Side-chain changes in a minibinder against the NF-X1 R3H domain

The target is the R3H domain of the transcriptional repressor NF-X1 homolog from Caenorhabditis elegans.

Target sequence: IDFVKSVEKILIDLVIQILSGEAYHDTFRAHLPAMSIEKRRFVHEYANFFNIASESVDSPPKRSIVLTAVR

Starting binder sequence: MSYDELKAAALLRQGGRREALIGAAKDKYGEEKAEKLRKKMPGRISEEDKEIAAEARKVAKGKLSKKERRKAWKKLMRKAKKSTRRFLDELQ

The two are predicted to dock like this:
């Protein structure tokens, strides 16, 4: 499914940035587009797999997620 | 899409996690960095992830009741999370 694949790619890209050691920063963020509550619930759980923090932001119908990876 | 369907889709992708990370590293930082990452990755974790994905395919085939299927998904998600966390810990 394209949604799960998209989320996974973003999470993996954050992980790669953490692992690279080349970035100047200790914190990396990704902003996901607005999505339904069921999708947000999944993203929160899946981000946890990768030890990436997730936070729902804004109000419906624009409510989305910010992902934060910290070294 | 329901939460259960999203979980199932993620579990079916679990077997390709090693290759997905290597591919992302290659795309973002080039072949040298990707190969360095490949050498750090234990093959044993990759096999565990393939076993998790295979079990997820068995659950998806629908021999279980709704309740049993939901319980099986929950158990597999827990296993997949633990496997992913161990994998990342070993790469640091």

All structures and binding outcomes described here are computed predictions, untested by experiment.

The first mutant makes the binder changes Asp27→Glu and Arg85→Gln, and our model suggests that they enhance recognition of the target. Asp27, in helix 2, has no lasting contact, whereas the longer glutamate reaches a salt bridge with target Lys9. In helix 5, Gln85 keeps the arginine's hydrogen bond to the backbone of target Asn48 and trades the bond to its side chain for one to Asn51. Either change could account for the gain, and both enter the running best.

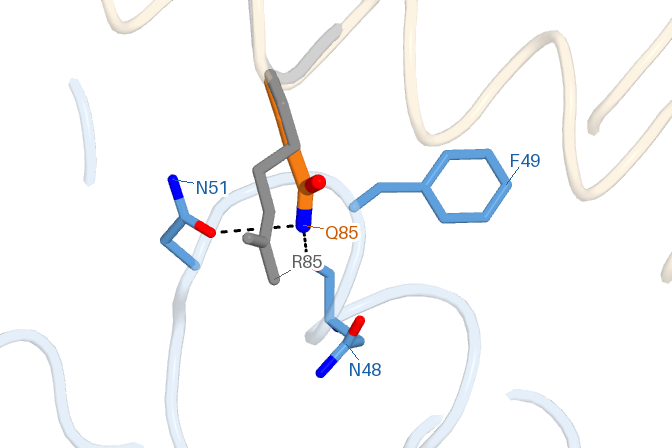
Binder Arg85→Gln beside target Asn48, Phe49 and Asn51, with the old side chain gray, the new one orange and target residues blue. These views use one predicted model apiece and draw its polar contacts as dashes; the text goes by what most predictions agree on, which may be fewer bonds.

I'd call Ala10→Ile with Ala25→Tyr a heavy loser for predicted binding. Ile10, in helix 1, adds target Phe49 to the alanine's contacts with Phe42 and Tyr46, while Tyr25, in helix 2, reaches target Leu19 as well as Ile16. However, binder Tyr3 loses its hold on target Glu38, Arg41 and Phe42. The added bulk may displace helix 1, and neither change is kept.

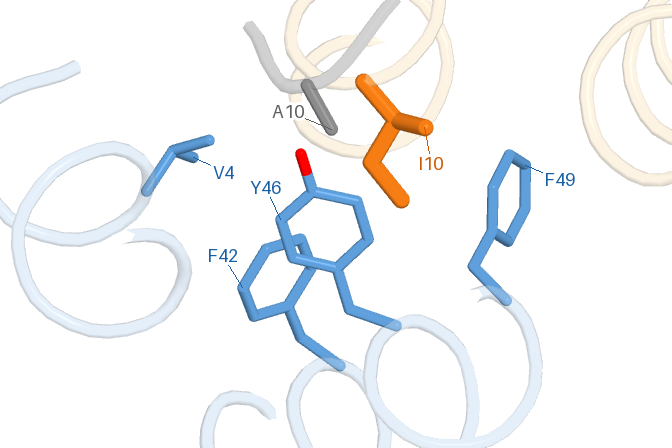
Binder Ala10→Ile among target Val4, Phe42, Tyr46 and Phe49.

After Leu21→Val and Met77→Tyr, predicted binding deteriorates. Leu21, in helix 2, spans target Ile12, Val15 and Ile16, but the shorter valine reaches only Ile12. Tyr77, in helix 5, lies against target Glu45 and Phe49 just as methionine does, and binder Glu27 loses its salt bridge. Poorer coverage of the aliphatic patch is one plausible cause. The running best stands.

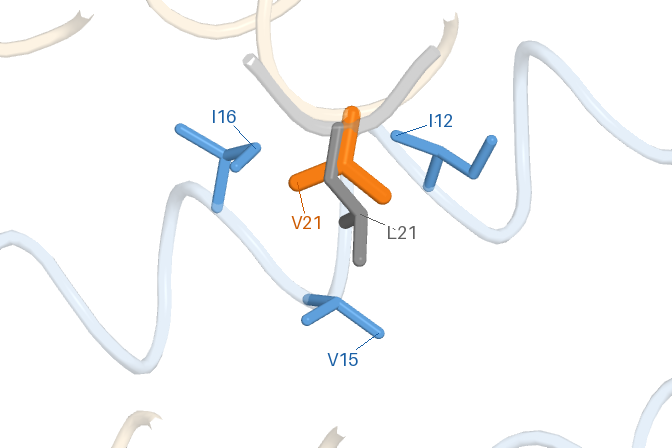
Binder Leu21→Val with target Ile12, Val15 and Ile16.

Our model suggests that Ala9→Leu with Lys28→Gly greatly hinders recognition. Leu9, in helix 1, adds target Ile1 to the alanine's contact with Val4, but binder Leu6 loses its own contact with that valine. Gly28 makes no stable contact where the lysine rested on target Gln17, and binder Leu21 parts from target Val15 and Ile16. Crowding by leucine and loosening of helix 2 by glycine could both contribute, and the pair is discarded.

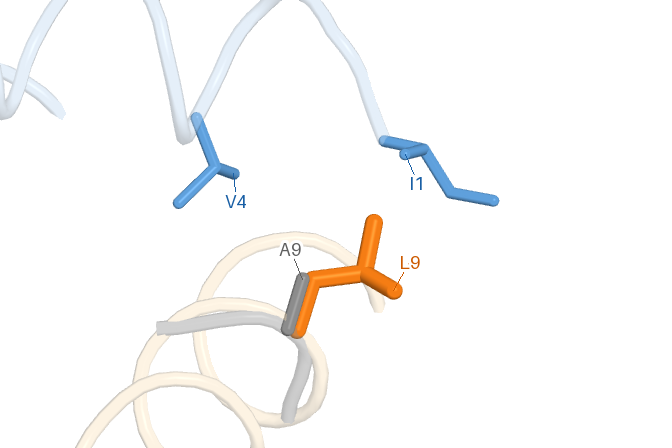
Binder Ala9→Leu beside target Ile1 and Val4.

Paired instead with Ala53→Val, Ala9→Leu gives a mutant I'd call a predicted loser by a wide margin. Position 53, in helix 4, has no lasting target contact as either residue. Leu9 again meets target Ile1 and Val4, and again binder Leu6 loses that valine. The repetition makes the leucine the likelier cause, although it is never tested alone. The running best is unchanged.

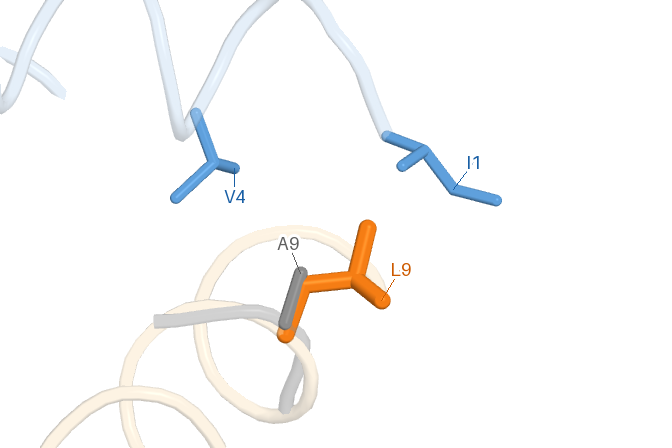
Target Ile1 and Val4 around the binder change Ala9→Leu.

Modelled binding after Tyr3→His and Tyr29→Gln weakens. His3, in helix 1, preserves the tyrosine's contacts with target Glu38, Arg41, Phe42 and Glu45, and adds a hydrogen bond to Arg41. In helix 2, Tyr29 lies on target Ile16 and Ser20, whereas Gln29 only grazes target Leu19. A polar amide probably covers this surface poorly, though the smaller ring at position 3 may also matter. Neither change is retained.

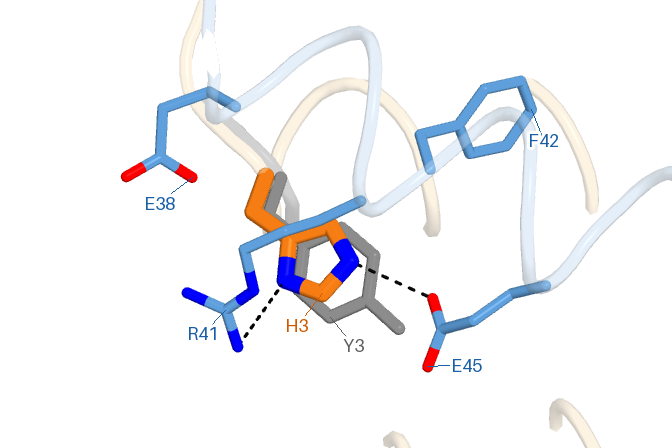
Binder Tyr3→His with target Glu38, Arg41, Phe42 and Glu45.

Our model suggests that Tyr29→Leu with Lys81→Ala slightly enhances recognition. Leu29 keeps the packing against target Ile16 and Ser20, which implies that a hydrophobic side chain can serve here without a ring. Ala81, in helix 5, still touches target Phe49 but lacks the lysine's hydrogen bond to Asn48. Binder Leu21 also loses target Ile12, and binder Gln85 its bond to target Asn51, so the contacts do not explain the small gain. Both changes pass into the running best.

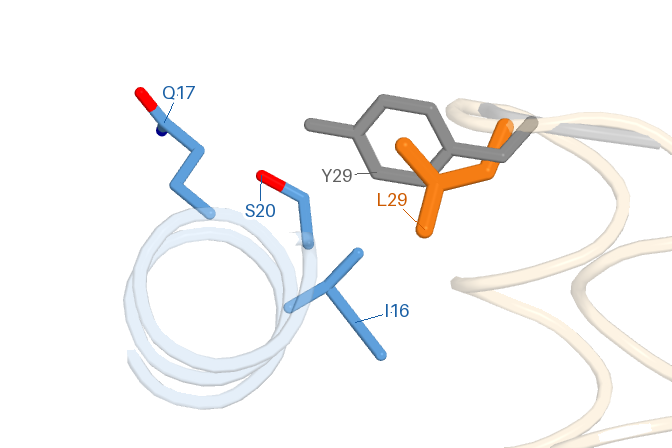
Binder Tyr29→Leu beside target Ile16, Gln17 and Ser20.

I'd call Thr84→Val with Gln85→Glu, both in helix 5, a severe loser for computed binding. Val84 sits against target Phe49 and Phe50 much as threonine does. Glu85 loses the hydrogen bond to the backbone of target Asn48 and merely brushes Phe49. Glutamine and arginine can each donate a hydrogen bond to a backbone carbonyl, while a carboxylate cannot, which may explain part of the decline. The mutant is set aside.

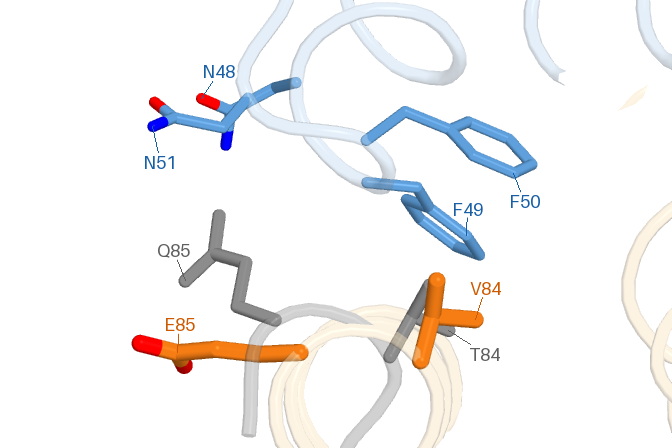
Binder Thr84→Val and Gln85→Glu with target Asn48, Phe49, Phe50 and Asn51.

After Ala20→Tyr and Ala24→Ile, predicted binding deteriorates sharply. In helix 2 of the running best, Ala20 lightly touches target Glu8 and Ile12, and Ala24 rests on target Ile16. The mutant cannot be placed reliably on the target, so its contacts are unknown. Larger side chains may leave the helix no room to approach, and both alanines stay.

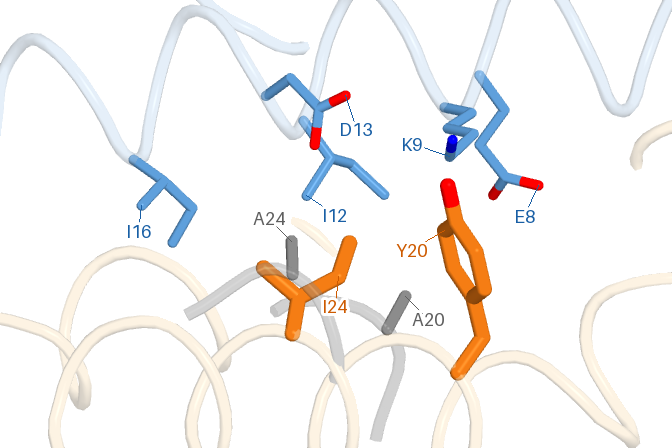
Binder Ala20→Tyr and Ala24→Ile with target Glu8, Lys9, Ile12, Asp13 and Ile16.

Our model suggests that Ala25→Met with Ala81→Ser has little effect on recognition. Position 25 only skims target Ile16 as either residue, and Ser81 meets target Phe49 as alanine does. Contacts shift elsewhere, including the loss of a salt bridge from binder Arg17 to target Glu8, without an evident net cost. The running best remains as it is.

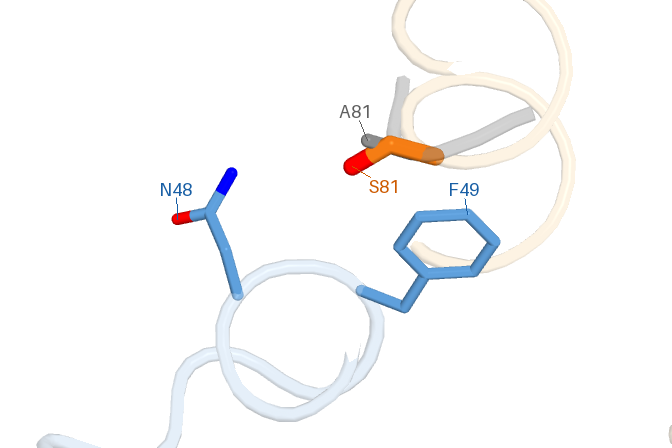
Binder Ala81→Ser beside target Asn48 and Phe49.

I'd call Ala10→Thr with Arg13→Tyr, both in helix 1, a major loser for predicted binding. Thr10 keeps target Tyr46 but loses Phe42. Arg13 lies along target Lys5 and Glu8 and forms a salt bridge with the latter, whereas the uncharged tyrosine only glances off target Ile1. Binder Leu6 and Ala9 also leave target Val4, suggesting that the helix is poorly seated. Both changes are dropped.

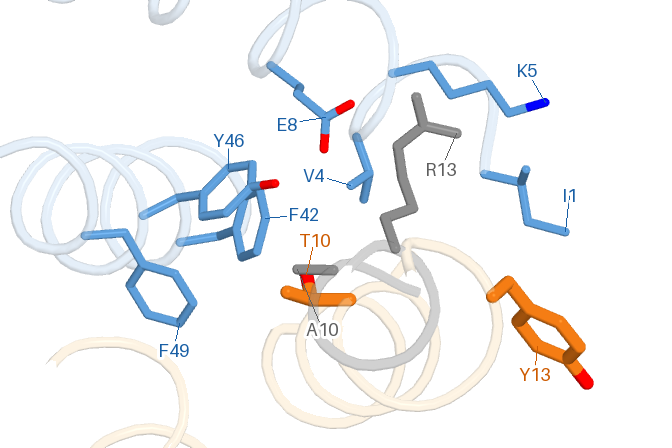
Binder Ala10→Thr and Arg13→Tyr among target residues including Ile1, Lys5, Glu8, Phe42 and Tyr46.

With Glu27→Asp and Gln85→Arg, which restore the starting residues, computed binding deteriorates. The shorter Asp27 gives up the salt bridge to target Lys9, though it also escapes the nearby negative charge of target Asp13. Arg85 keeps the bond to the backbone of target Asn48 and adds hydrogen bonds to Asn48 and Asn51, along with packing on Phe49 and Asn51. Richer contacts thus need not mean a better design. Glu27 and Gln85 stay, their separate contributions unresolved.

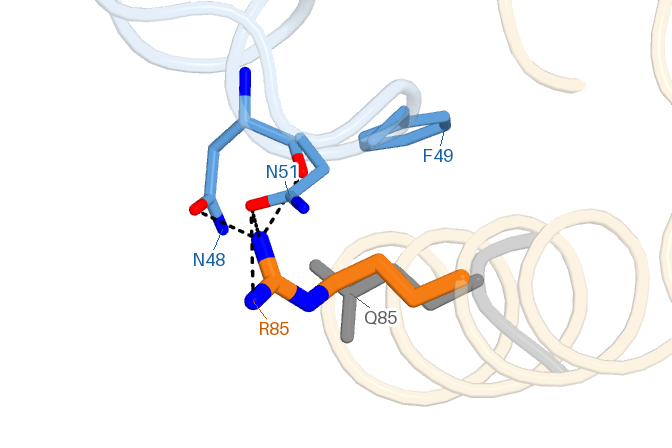
Binder Gln85→Arg with target Asn48, Phe49 and Asn51.

Our model suggests that Arg13→Ala with Ala24→Lys strongly hinders recognition. No dependable arrangement of the complex emerges, so only the old contacts offer clues. Alanine cannot replace the arginine's salt bridge to target Glu8, and lysine puts a long, charged chain where a methyl group meets target Ile16. Either could be damaging, and neither is kept.

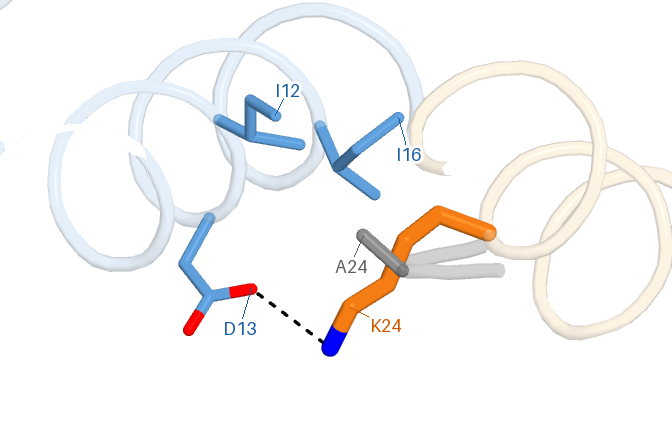
Binder Ala24→Lys beside target Ile12, Asp13 and Ile16.

I'd call Met1→Gln with Ala81→Lys a winner for predicted binding. At the binder's amino terminus, methionine's packing against target Ile1 gives way to faint contacts with target Ile1, Phe3, Glu38 and Lys39. Lys81 stays against target Phe49 and regains the hydrogen bond to Asn48, as suits a hydrocarbon chain tipped with an amine. Binder Leu21 recovers target Ile12 while losing Val15, and binder Gln85 again bonds to target Asn51. The credit cannot be divided, and both changes join the running best.

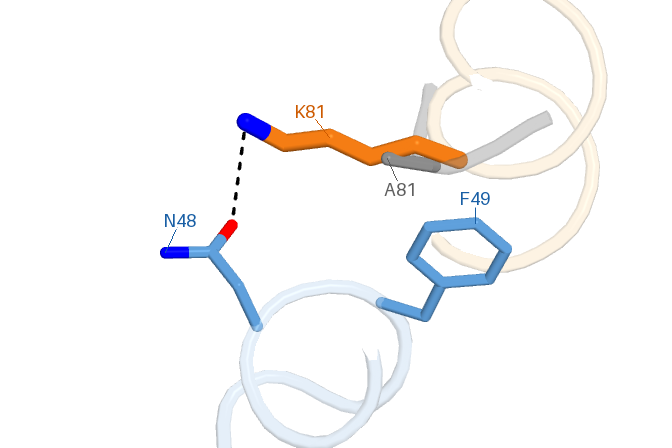
Binder Ala81→Lys beside target Asn48 and Phe49.

This mutant is the best overall. It differs from the start by Met1→Gln, Asp27→Glu, Tyr29→Leu and Arg85→Gln, and it is predicted to bind far better, with a confidently modelled interface.

Final binder sequence: QSYDELKAAALLRQGGRREALIGAAKEKLGEEKAEKLRKKMPGRISEEDKEIAAEARKVAKGKLSKKERRKAWKKLMRKAKKSTQRFLDELQ

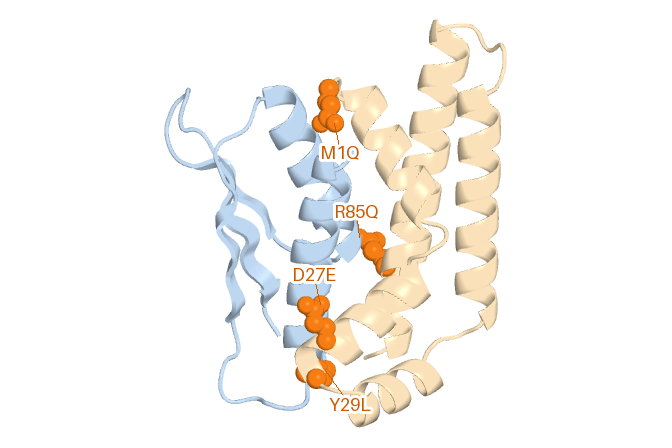
The final complex, with the target pale blue, the binder pale orange and side chains that differ from the start as orange spheres.

The predictions favor a binder that covers this target's hydrophobic surface with closely fitted side chains. In helix 1, Tyr3, Leu6 and Ala10 gather around target Phe42, with Ala9 on target Val4. In helix 2, leucines at 21 and 29 cover target Ile12 and Ile16. In helix 5, Met77, Ala80, Lys81, Thr84 and Leu88 cover target Phe49 and Phe50. Around this packing, the favored polar residues are long enough to reach their partners: arginines at 13 and 17 for target Glu8, glutamate at 27 for target Lys9, lysine at 33 for target Glu22, and the hydrogen-bond donors Lys81 and Gln85 for target Asn48 and Asn51.

The predictions disfavor mutants that enlarge the binder's alanines at 9, 10, 20 or 24, remove Arg13, shorten Leu21, or place glycine at 28, glutamine at 29 or glutamate at 85. Because the changes come in pairs, each of these preferences is an inference. A larger side chain can gain a local contact while its neighbors lose theirs, so a change is best judged across the whole modelled interface.